# Side-chain replacements in a minibinder against a Gordonia tail assembly chaperone

## The sequences and the site

Target, a tail assembly chaperone from Gordonia (possibly a single domain of it): MPKIIKLGSTDDHLITLPIPVGGGKVVEVTMPTMDWMDPDVVDAYNEFVADITKRAAEFDEWQEAVAAHAKAVAEFEKDPENAPKPGRKPAAKPPHDPEDLNVSPKTFQLRWLKHFCSDAEWEQVQRIPSGLANEIFQAINGAGEEITEGESSGSADS

Starting design, a 90-residue minibinder: SQAAYYIAINNKFNIRYTLARLKKAGGGSKEMKEVEEAVEELVKSVDPDKNKKKLKRLKKLVKDLRKEVDKGEDMDETMIKIKAAARKAV

Predicted structure:
Amino acid sequence: MPKIIKLGSTDDHLITLPIPVGGGKVVEVTMPTMDWMDPDVVDAYNEFVADITKRAAEFDEWQEAVAAHAKAVAEFEKDPENAPKPGRKPAAKPPHDPEDLNVSPKTFQLRWLKHFCSDAEWEQVQRIPSGLANEIFQAINGAGEEITEGESSGSADS
Amino acid sequence: SQAAYYIAINNKFNIRYTLARLKKAGGGSKEMKEVEEAVEELVKSVDPDKNKKKLKRLKKLVKDLRKEVDKGEDMDETMIKIKAAARKAV
Repeated sequence: MPKIIKLGSTDDHLITLPIPVGGGKVVEVTMPTMDWMDPDVVDAYNEFVADITKRAAEFDEWQEAVAAHAKAVAEFEKDPENAPKPGRKPAAKPPHDPEDLNVSPKTFQLRWLKHFCSDAEWEQVQRIPSGLANEIFQAINGAGEEITEGESSGSADS
Repeated sequence: SQAAYYIAINNKFNIRYTLARLKKAGGGSKEMKEVEEAVEELVKSVDPDKNKKKLKRLKKLVKDLRKEVDKGEDMDETMIKIKAAARKAV
């Protein structure tokens, strides 16, 4: 008979986040922790990150080229007889708007929740403070204090 | 692990975000501390053995940036180098 190996279940790795969204209201979000995340959610998040990363790298390469060209121009202006002529000037406009690339940590941290709440809940959750967003992100990555286990299930009560 | 990967990604973008804030502020002491804290979080979140040279360079660049902030000097070249060094960490 073939051996049967017990495997873990995603249902054993769900967390529930009671997110205070203001006005005494709590939005409750239930989701897997990071290592047990739905693959389609991971793929969507990776596309989001890859797009921003690519655009940031293109902007940084342009910015490096602008700085290098300015330095070459300055060296040539100091000693036009001996300094090498500067190369072609980079494009005058950056390839991307830097404001679109300076995304707050809160944006990356909360993006996971979009997949596990209604549109109305997502609107509310997006408005929470950055400190709370960071706590949520730590909980999704396996940190955080469980609030339902603090009560004595200890043998002293039995 | 998958969690460690996303923590490092968050920390790399936080460095970029804090540098932009420091530049907008014109070199504030509070904003410089935020950059230092963001770099420290990246350092904690990556494998030191795989990144030894990269982290040493990153830490030096942050010290250089602190000096530029304290003296009111131009920060742009050092900020570019910090972003490049942080991007290379694995």

The site was largely helical. On the target it comprised a stretch from Tyr45 to Glu64, a loop at Asn102 to Ser104, the helical residues Pro105, Phe108 and Trp112, and a patch around Phe137 and Asn141. The starting binder laid helix 1 along this surface, while helix 4 met the target near Asp60, Gln63 and Glu64. All structures and binding outcomes described here were computed, and no experimental measurement supports them. Each trial altered the incumbent, the best design up to that point, and was judged against it.

## The N-terminus and helix 4

Trial 1 paired Ser1Ala with Glu77Asp, and the computed result was essentially unaltered binding. The binder's Ser1 had only grazed target Asp35, and Glu77, on helix 4, had formed a salt bridge with target Lys71. Neither new residue held a steady contact, which suggested that the bridge was worth little. The incumbent was retained.

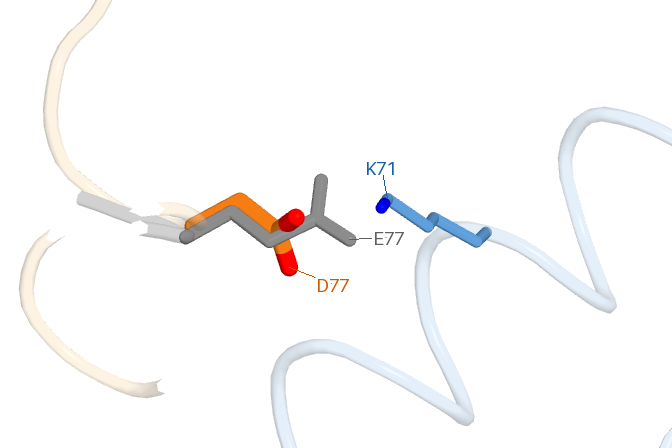
Glu77Asp beside target Lys71, with the old side chain in gray, the new one in orange and target residues in blue. In every panel, a dashed line is a polar contact in that particular model; the text goes by what most predictions agree on, which may be fewer bonds.

Binding-wise, the Ile80Asn and Lys83Thr variant of trial 2 was predicted to be about unchanged. Ile80 had rested on target Gln63 and Glu64, whereas asparagine lay against Gln63 alone and hydrogen-bonded to it. Threonine, short and uncharged, gave up the lysine's salt bridge to target Asp60 and its hydrogen bond to Gln63, and binder Arg16 slipped off target Ala56. This polar edge appeared tolerant, but neither replacement was kept.

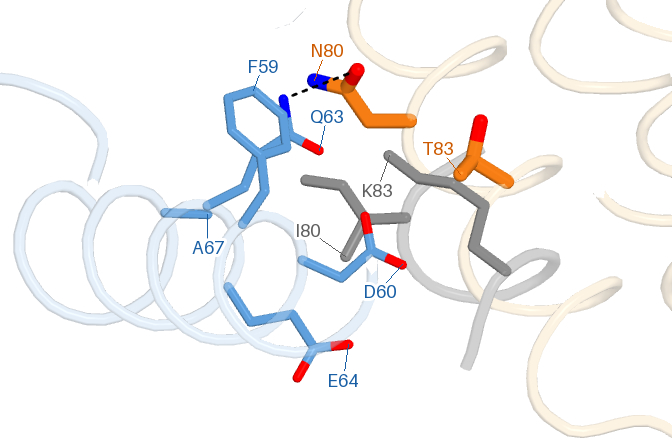
Ile80Asn and Lys83Thr, with target Asp60, Gln63 and Glu64.

## The middle of helix 1 and the adjoining face of helix 4

With Tyr17Ser included, the binder of trial 3 was expected to underperform the incumbent. The tyrosine on helix 1 had covered target Ser104 and Pro105, while serine reached only the proline. Aromatic rings stack well against proline, and the loss of that broad surface probably outweighed a new contact between binder Asn10 and target Gln109. Tyrosine stayed.

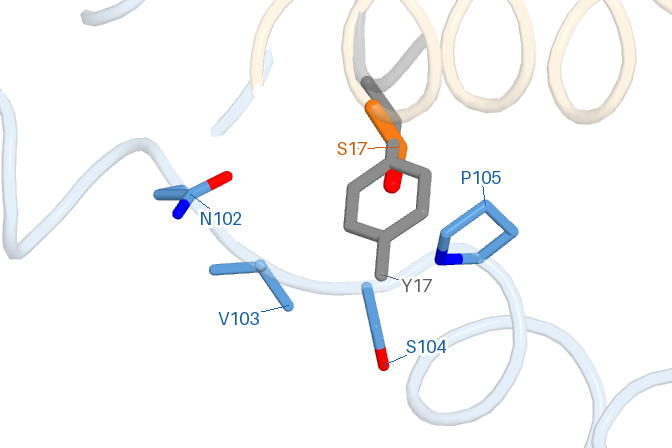
Tyr17Ser, with target Asn102, Val103, Ser104 and Pro105.

With Arg87Trp, in trial 4, the predicted affinity stayed roughly where it was. The arginine on helix 4 had formed salt bridges with target Asp60 and Glu64; tryptophan lay against target Thr53 instead. The new packing may have offset the lost charge pairs, and exposed salt bridges often contribute little because water competes for them. The incumbent stood.

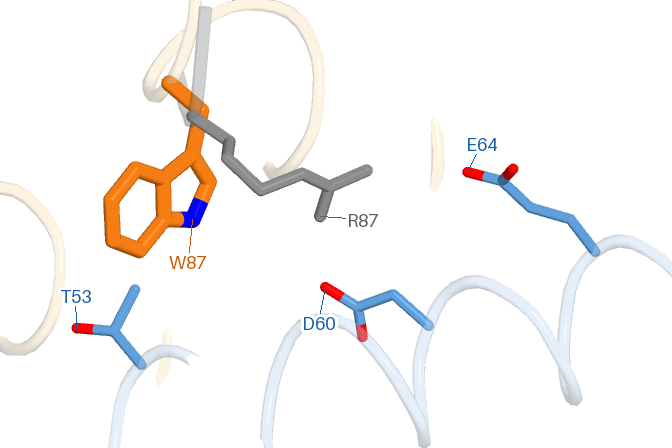
Arg87Trp, with target Thr53, Asp60 and Glu64.

The Phe13Val and Tyr17Ala variant of trial 5 probably bound the target worse, according to the prediction, and was set aside. Phe13 had sat among target Ile52, Thr53 and Phe108, while the smaller valine met Pro105 and Phe108. Alanine at position 17 scarcely reached Pro105, and binder Ala20 lost touch with target Asn102. Trial 3 suggested that removing the tyrosine could suffice to explain the decline, so the valine's share remained unknown.

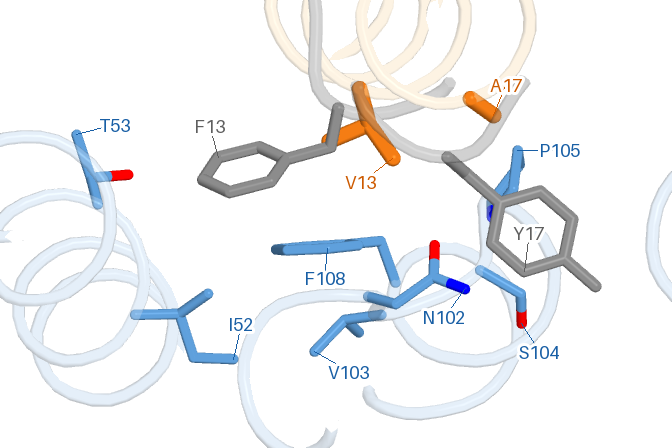
Phe13Val and Tyr17Ala, with target Ile52, Thr53, Ser104, Pro105 and Phe108.

In trial 6, the modeled complex suggested that Phe13Ile with Ile80Val did not appreciably change binding. Isoleucine kept only target Phe108 of the phenylalanine's partners, and Val80 kept only Glu64. However, binder Ile9 and Asn10 both gained contact with Phe108, and Asn10 hydrogen-bonded to target Gln109. Neighboring residues thus seemed able to compensate for a smaller hydrophobic group at position 13. The pair was not adopted.

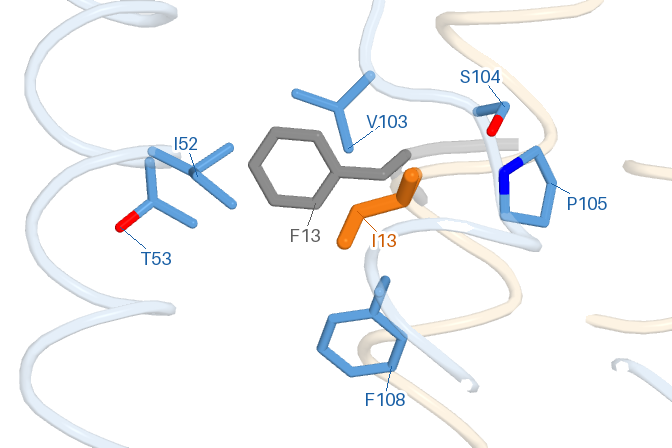
Phe13Ile, with target Ile52, Thr53, Pro105 and Phe108.

Trial 7 combined Asn14Gly with Ile80Leu, for which tighter binding was computed. Asn14 had leaned on target Pro105, which glycine hardly touched, and Leu80 rested on target Gln63 where isoleucine had also met Glu64. These reduced contacts did not explain the gain, and neither replacement was tested alone. Both passed into the new incumbent.

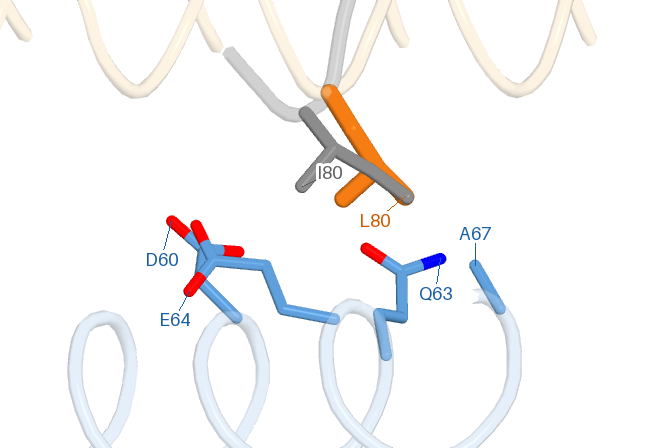
Ile80Leu, with target Asp60, Gln63, Glu64 and Ala67.

## Along helix 1

In predicted binding, the Tyr6Arg variant of trial 8 was about level with the incumbent. Near the start of helix 1, the tyrosine had contacted target Met34, Tyr45 and Trp112 and hydrogen-bonded to Asn46. Arginine preserved that packing, added Phe137 and hydrogen-bonded to Asn141 instead. Its long chain and flat, charged tip suit aromatic surroundings, which may have made the exchange an even one. Tyrosine remained for the next trial.

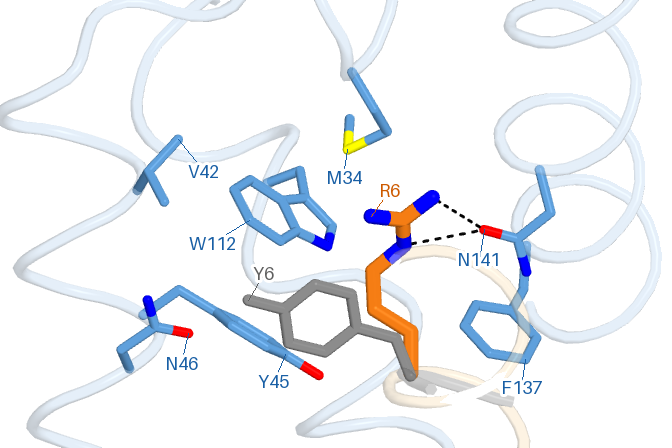
Tyr6Arg, with target Met34, Tyr45, Asn46, Trp112, Phe137 and Asn141.

Carrying Phe13Lys and Tyr17His, the binder of trial 9 was expected to fall far short of the incumbent. Phe13 had engaged target Ile52, Thr53 and Phe108, and Tyr17 had spanned Val103 to Pro105. The variant could not be placed reliably on the target, so its contacts were unknown. Burying a charge in a hydrophobic patch is costly, and histidine offers a smaller, more polar ring, but the two effects could not be separated. Both were discarded.

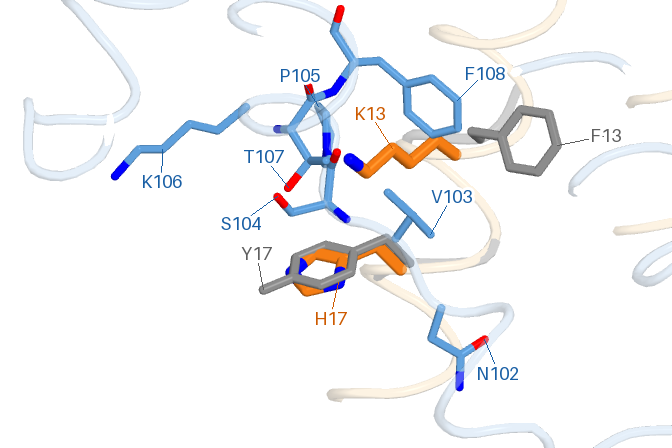
Phe13Lys and Tyr17His, with the variant laid onto the earlier design's pose beside target Asn102 to Phe108.

With Ile7Ser and Asp47Leu, in trial 10, the modeled affinity hardly moved. Ile7 had lain against target Asn141, whereas serine only brushed Phe137. Position 47, in a binder loop, had no steady target contact in either form. The pose shifted and binder Tyr6 gained contact with Phe137, perhaps making up for the missing isoleucine. The incumbent was kept.

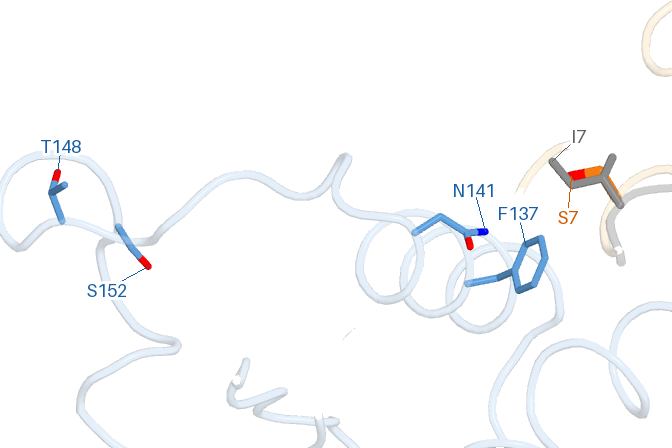
Ile7Ser, with target Phe137 and Asn141.

The Arg16Tyr variant of trial 11 was predicted to bind worse and was dropped. Arginine had lain across target Ala56 and formed a salt bridge with Asp60, while tyrosine made no lasting contact. The binder shifted: its Gln2 and Ala3 gained backbone hydrogen bonds to target Asp35, but Phe13 left Ile52 and Thr53, and Tyr17 left Val103. The arginine's reach and charge therefore seemed to help seat the middle of helix 1.

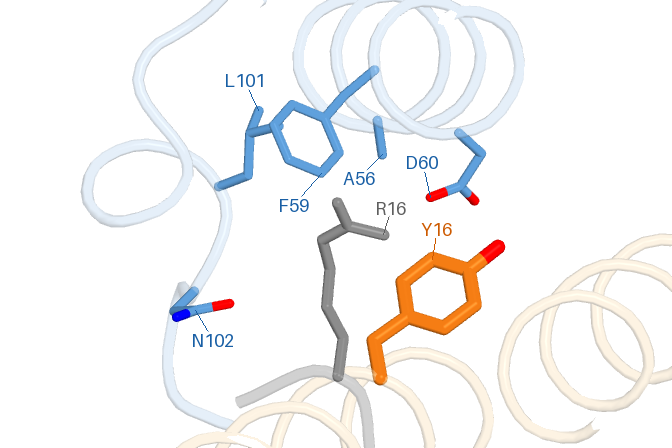
Arg16Tyr, with target Ala56, Phe59, Asp60 and Asn102.

## The binder loop and position 16

For trial 12, the modeled complex suggested that Pro48Val loosened binding greatly. Neither residue at this binder loop position held a contact with the target, yet the pose moved, Phe13 lost target Ile52 and Thr53, and Arg16 lost Ala56. Proline restricts the backbone, so it may have maintained a fold that presented helix 1 properly. It was retained.

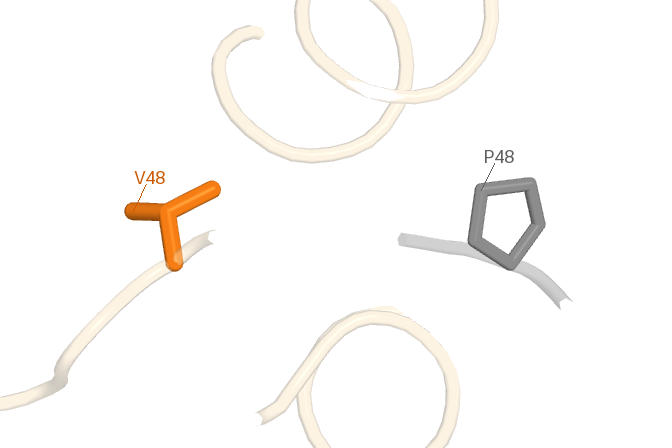
Pro48Val, with the old binder laid onto the new pose and no target residue near enough to be drawn.

Trial 13 joined Arg16Lys with Asp47Ser, and much weaker binding was computed. Despite its positive charge, lysine did not reproduce the salt bridge to target Asp60 and only skimmed Ala56; position 47 again made no steady contact. In the shifted pose, binder Phe13 traded target Ile52 and Thr53 for Val49, which binder Ile9 lost. Since leucine had been tolerated at position 47, the lysine was the likelier cause, although an effect of serine on the loop could not be excluded. Neither was carried forward.

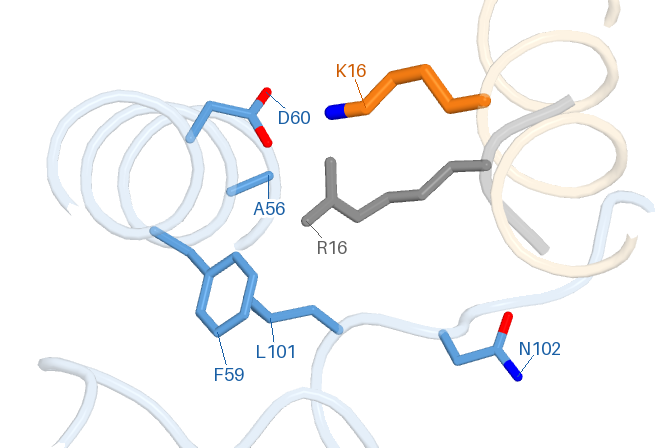
Arg16Lys, with target Ala56, Phe59, Asp60 and Asn102.

## Positions 12 and 6 of helix 1

Binding-wise, the Lys12Ala variant of trial 14 was predicted to be improved. Neither lysine nor alanine contacted the target steadily, so contacts offered no explanation. Alanine favors helical structure and may have steadied helix 1 immediately beside Phe13. This variant became the incumbent.

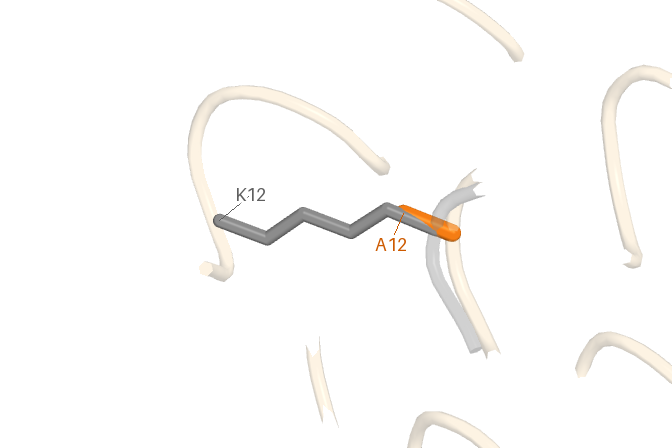
Lys12Ala, with no target residue near enough to be drawn.

With Tyr6Glu in place, the binder of trial 15 was expected to trail the incumbent. Tyrosine had contacted target Tyr45, Asn46 and Trp112, with a hydrogen bond to Asn46. Glutamate met Tyr45, Trp112 and Phe137 and hydrogen-bonded to Trp112 and Asn141. Those bonds probably failed to repay the cost of drawing a negative charge out of water and into aromatic surroundings. It was rejected.

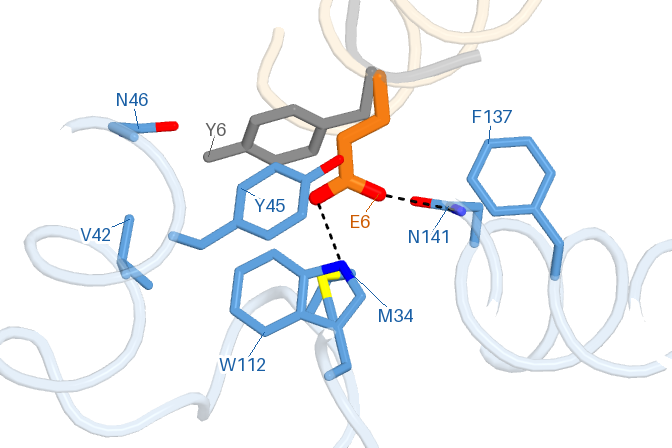
Tyr6Glu, with target Tyr45, Asn46, Trp112, Phe137 and Asn141.

With Tyr6Arg, made on the Ala12 background in trial 16, the predicted affinity rose. Arginine kept the tyrosine's contacts with target Tyr45 and Trp112 and exchanged Asn46 for Asn141, which it both touched and hydrogen-bonded. A cation can interact favorably with aromatic faces, which would account for the contrast with glutamate. The replacement was kept, although it had been neutral in trial 8, and the contacts did not show why the background mattered.

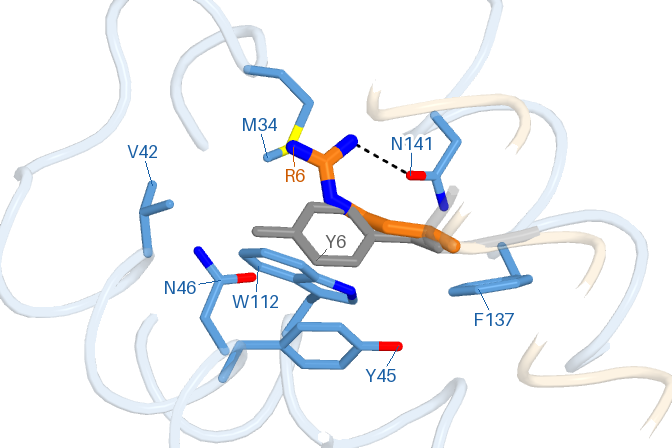
Tyr6Arg on the Ala12 background, with target Tyr45, Asn46, Trp112, Phe137 and Asn141.

## The complete interface

The best design overall carried Tyr6Arg, Lys12Ala, Asn14Gly and Ile80Leu. It was predicted to bind far better than the starting design, with a confidently modeled interface.

Final design: SQAAYRIAINNAFGIRYTLARLKKAGGGSKEMKEVEEAVEELVKSVDPDKNKKKLKRLKKLVKDLRKEVDKGEDMDETMLKIKAAARKAV

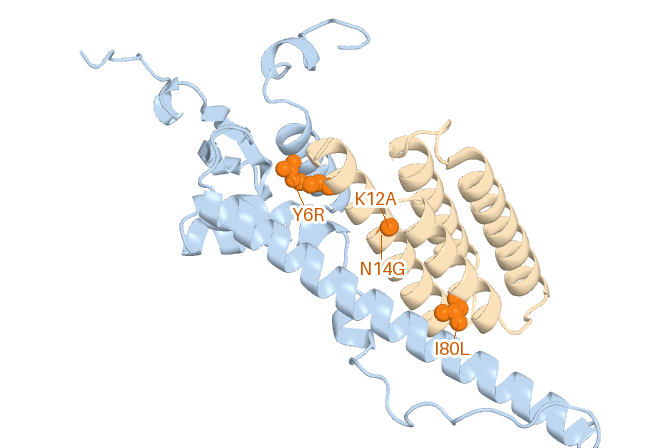
The whole final complex, with the target in pale blue, the binder in pale orange and the side chains that differ from the start as orange spheres.

The predictions favored an interface carried by binder helix 1. They preferred arginine at position 6, against target Tyr45, Trp112 and Asn141, with tyrosine a workable alternative. Position 13 suited a sizeable hydrophobic side chain, phenylalanine or isoleucine, against target Phe108. Position 16 called for arginine reaching target Asp60, and position 17 for tyrosine over Val103 to Pro105. Binder Ile9 on target Val49 and Asn10 at Pro105 and Gln109 added contacts but were never varied.

Alanine was favored at binder position 12 and proline at 48, although neither touched the target, while Gly14 and Leu80 were supported only as a pair. Position 7 and the charged residues of helix 4 tolerated the replacements tried. The predictions argued against glutamate at position 6, small residues at 17, giving up Arg16 or Pro48, and combining lysine at 13 with histidine at 17.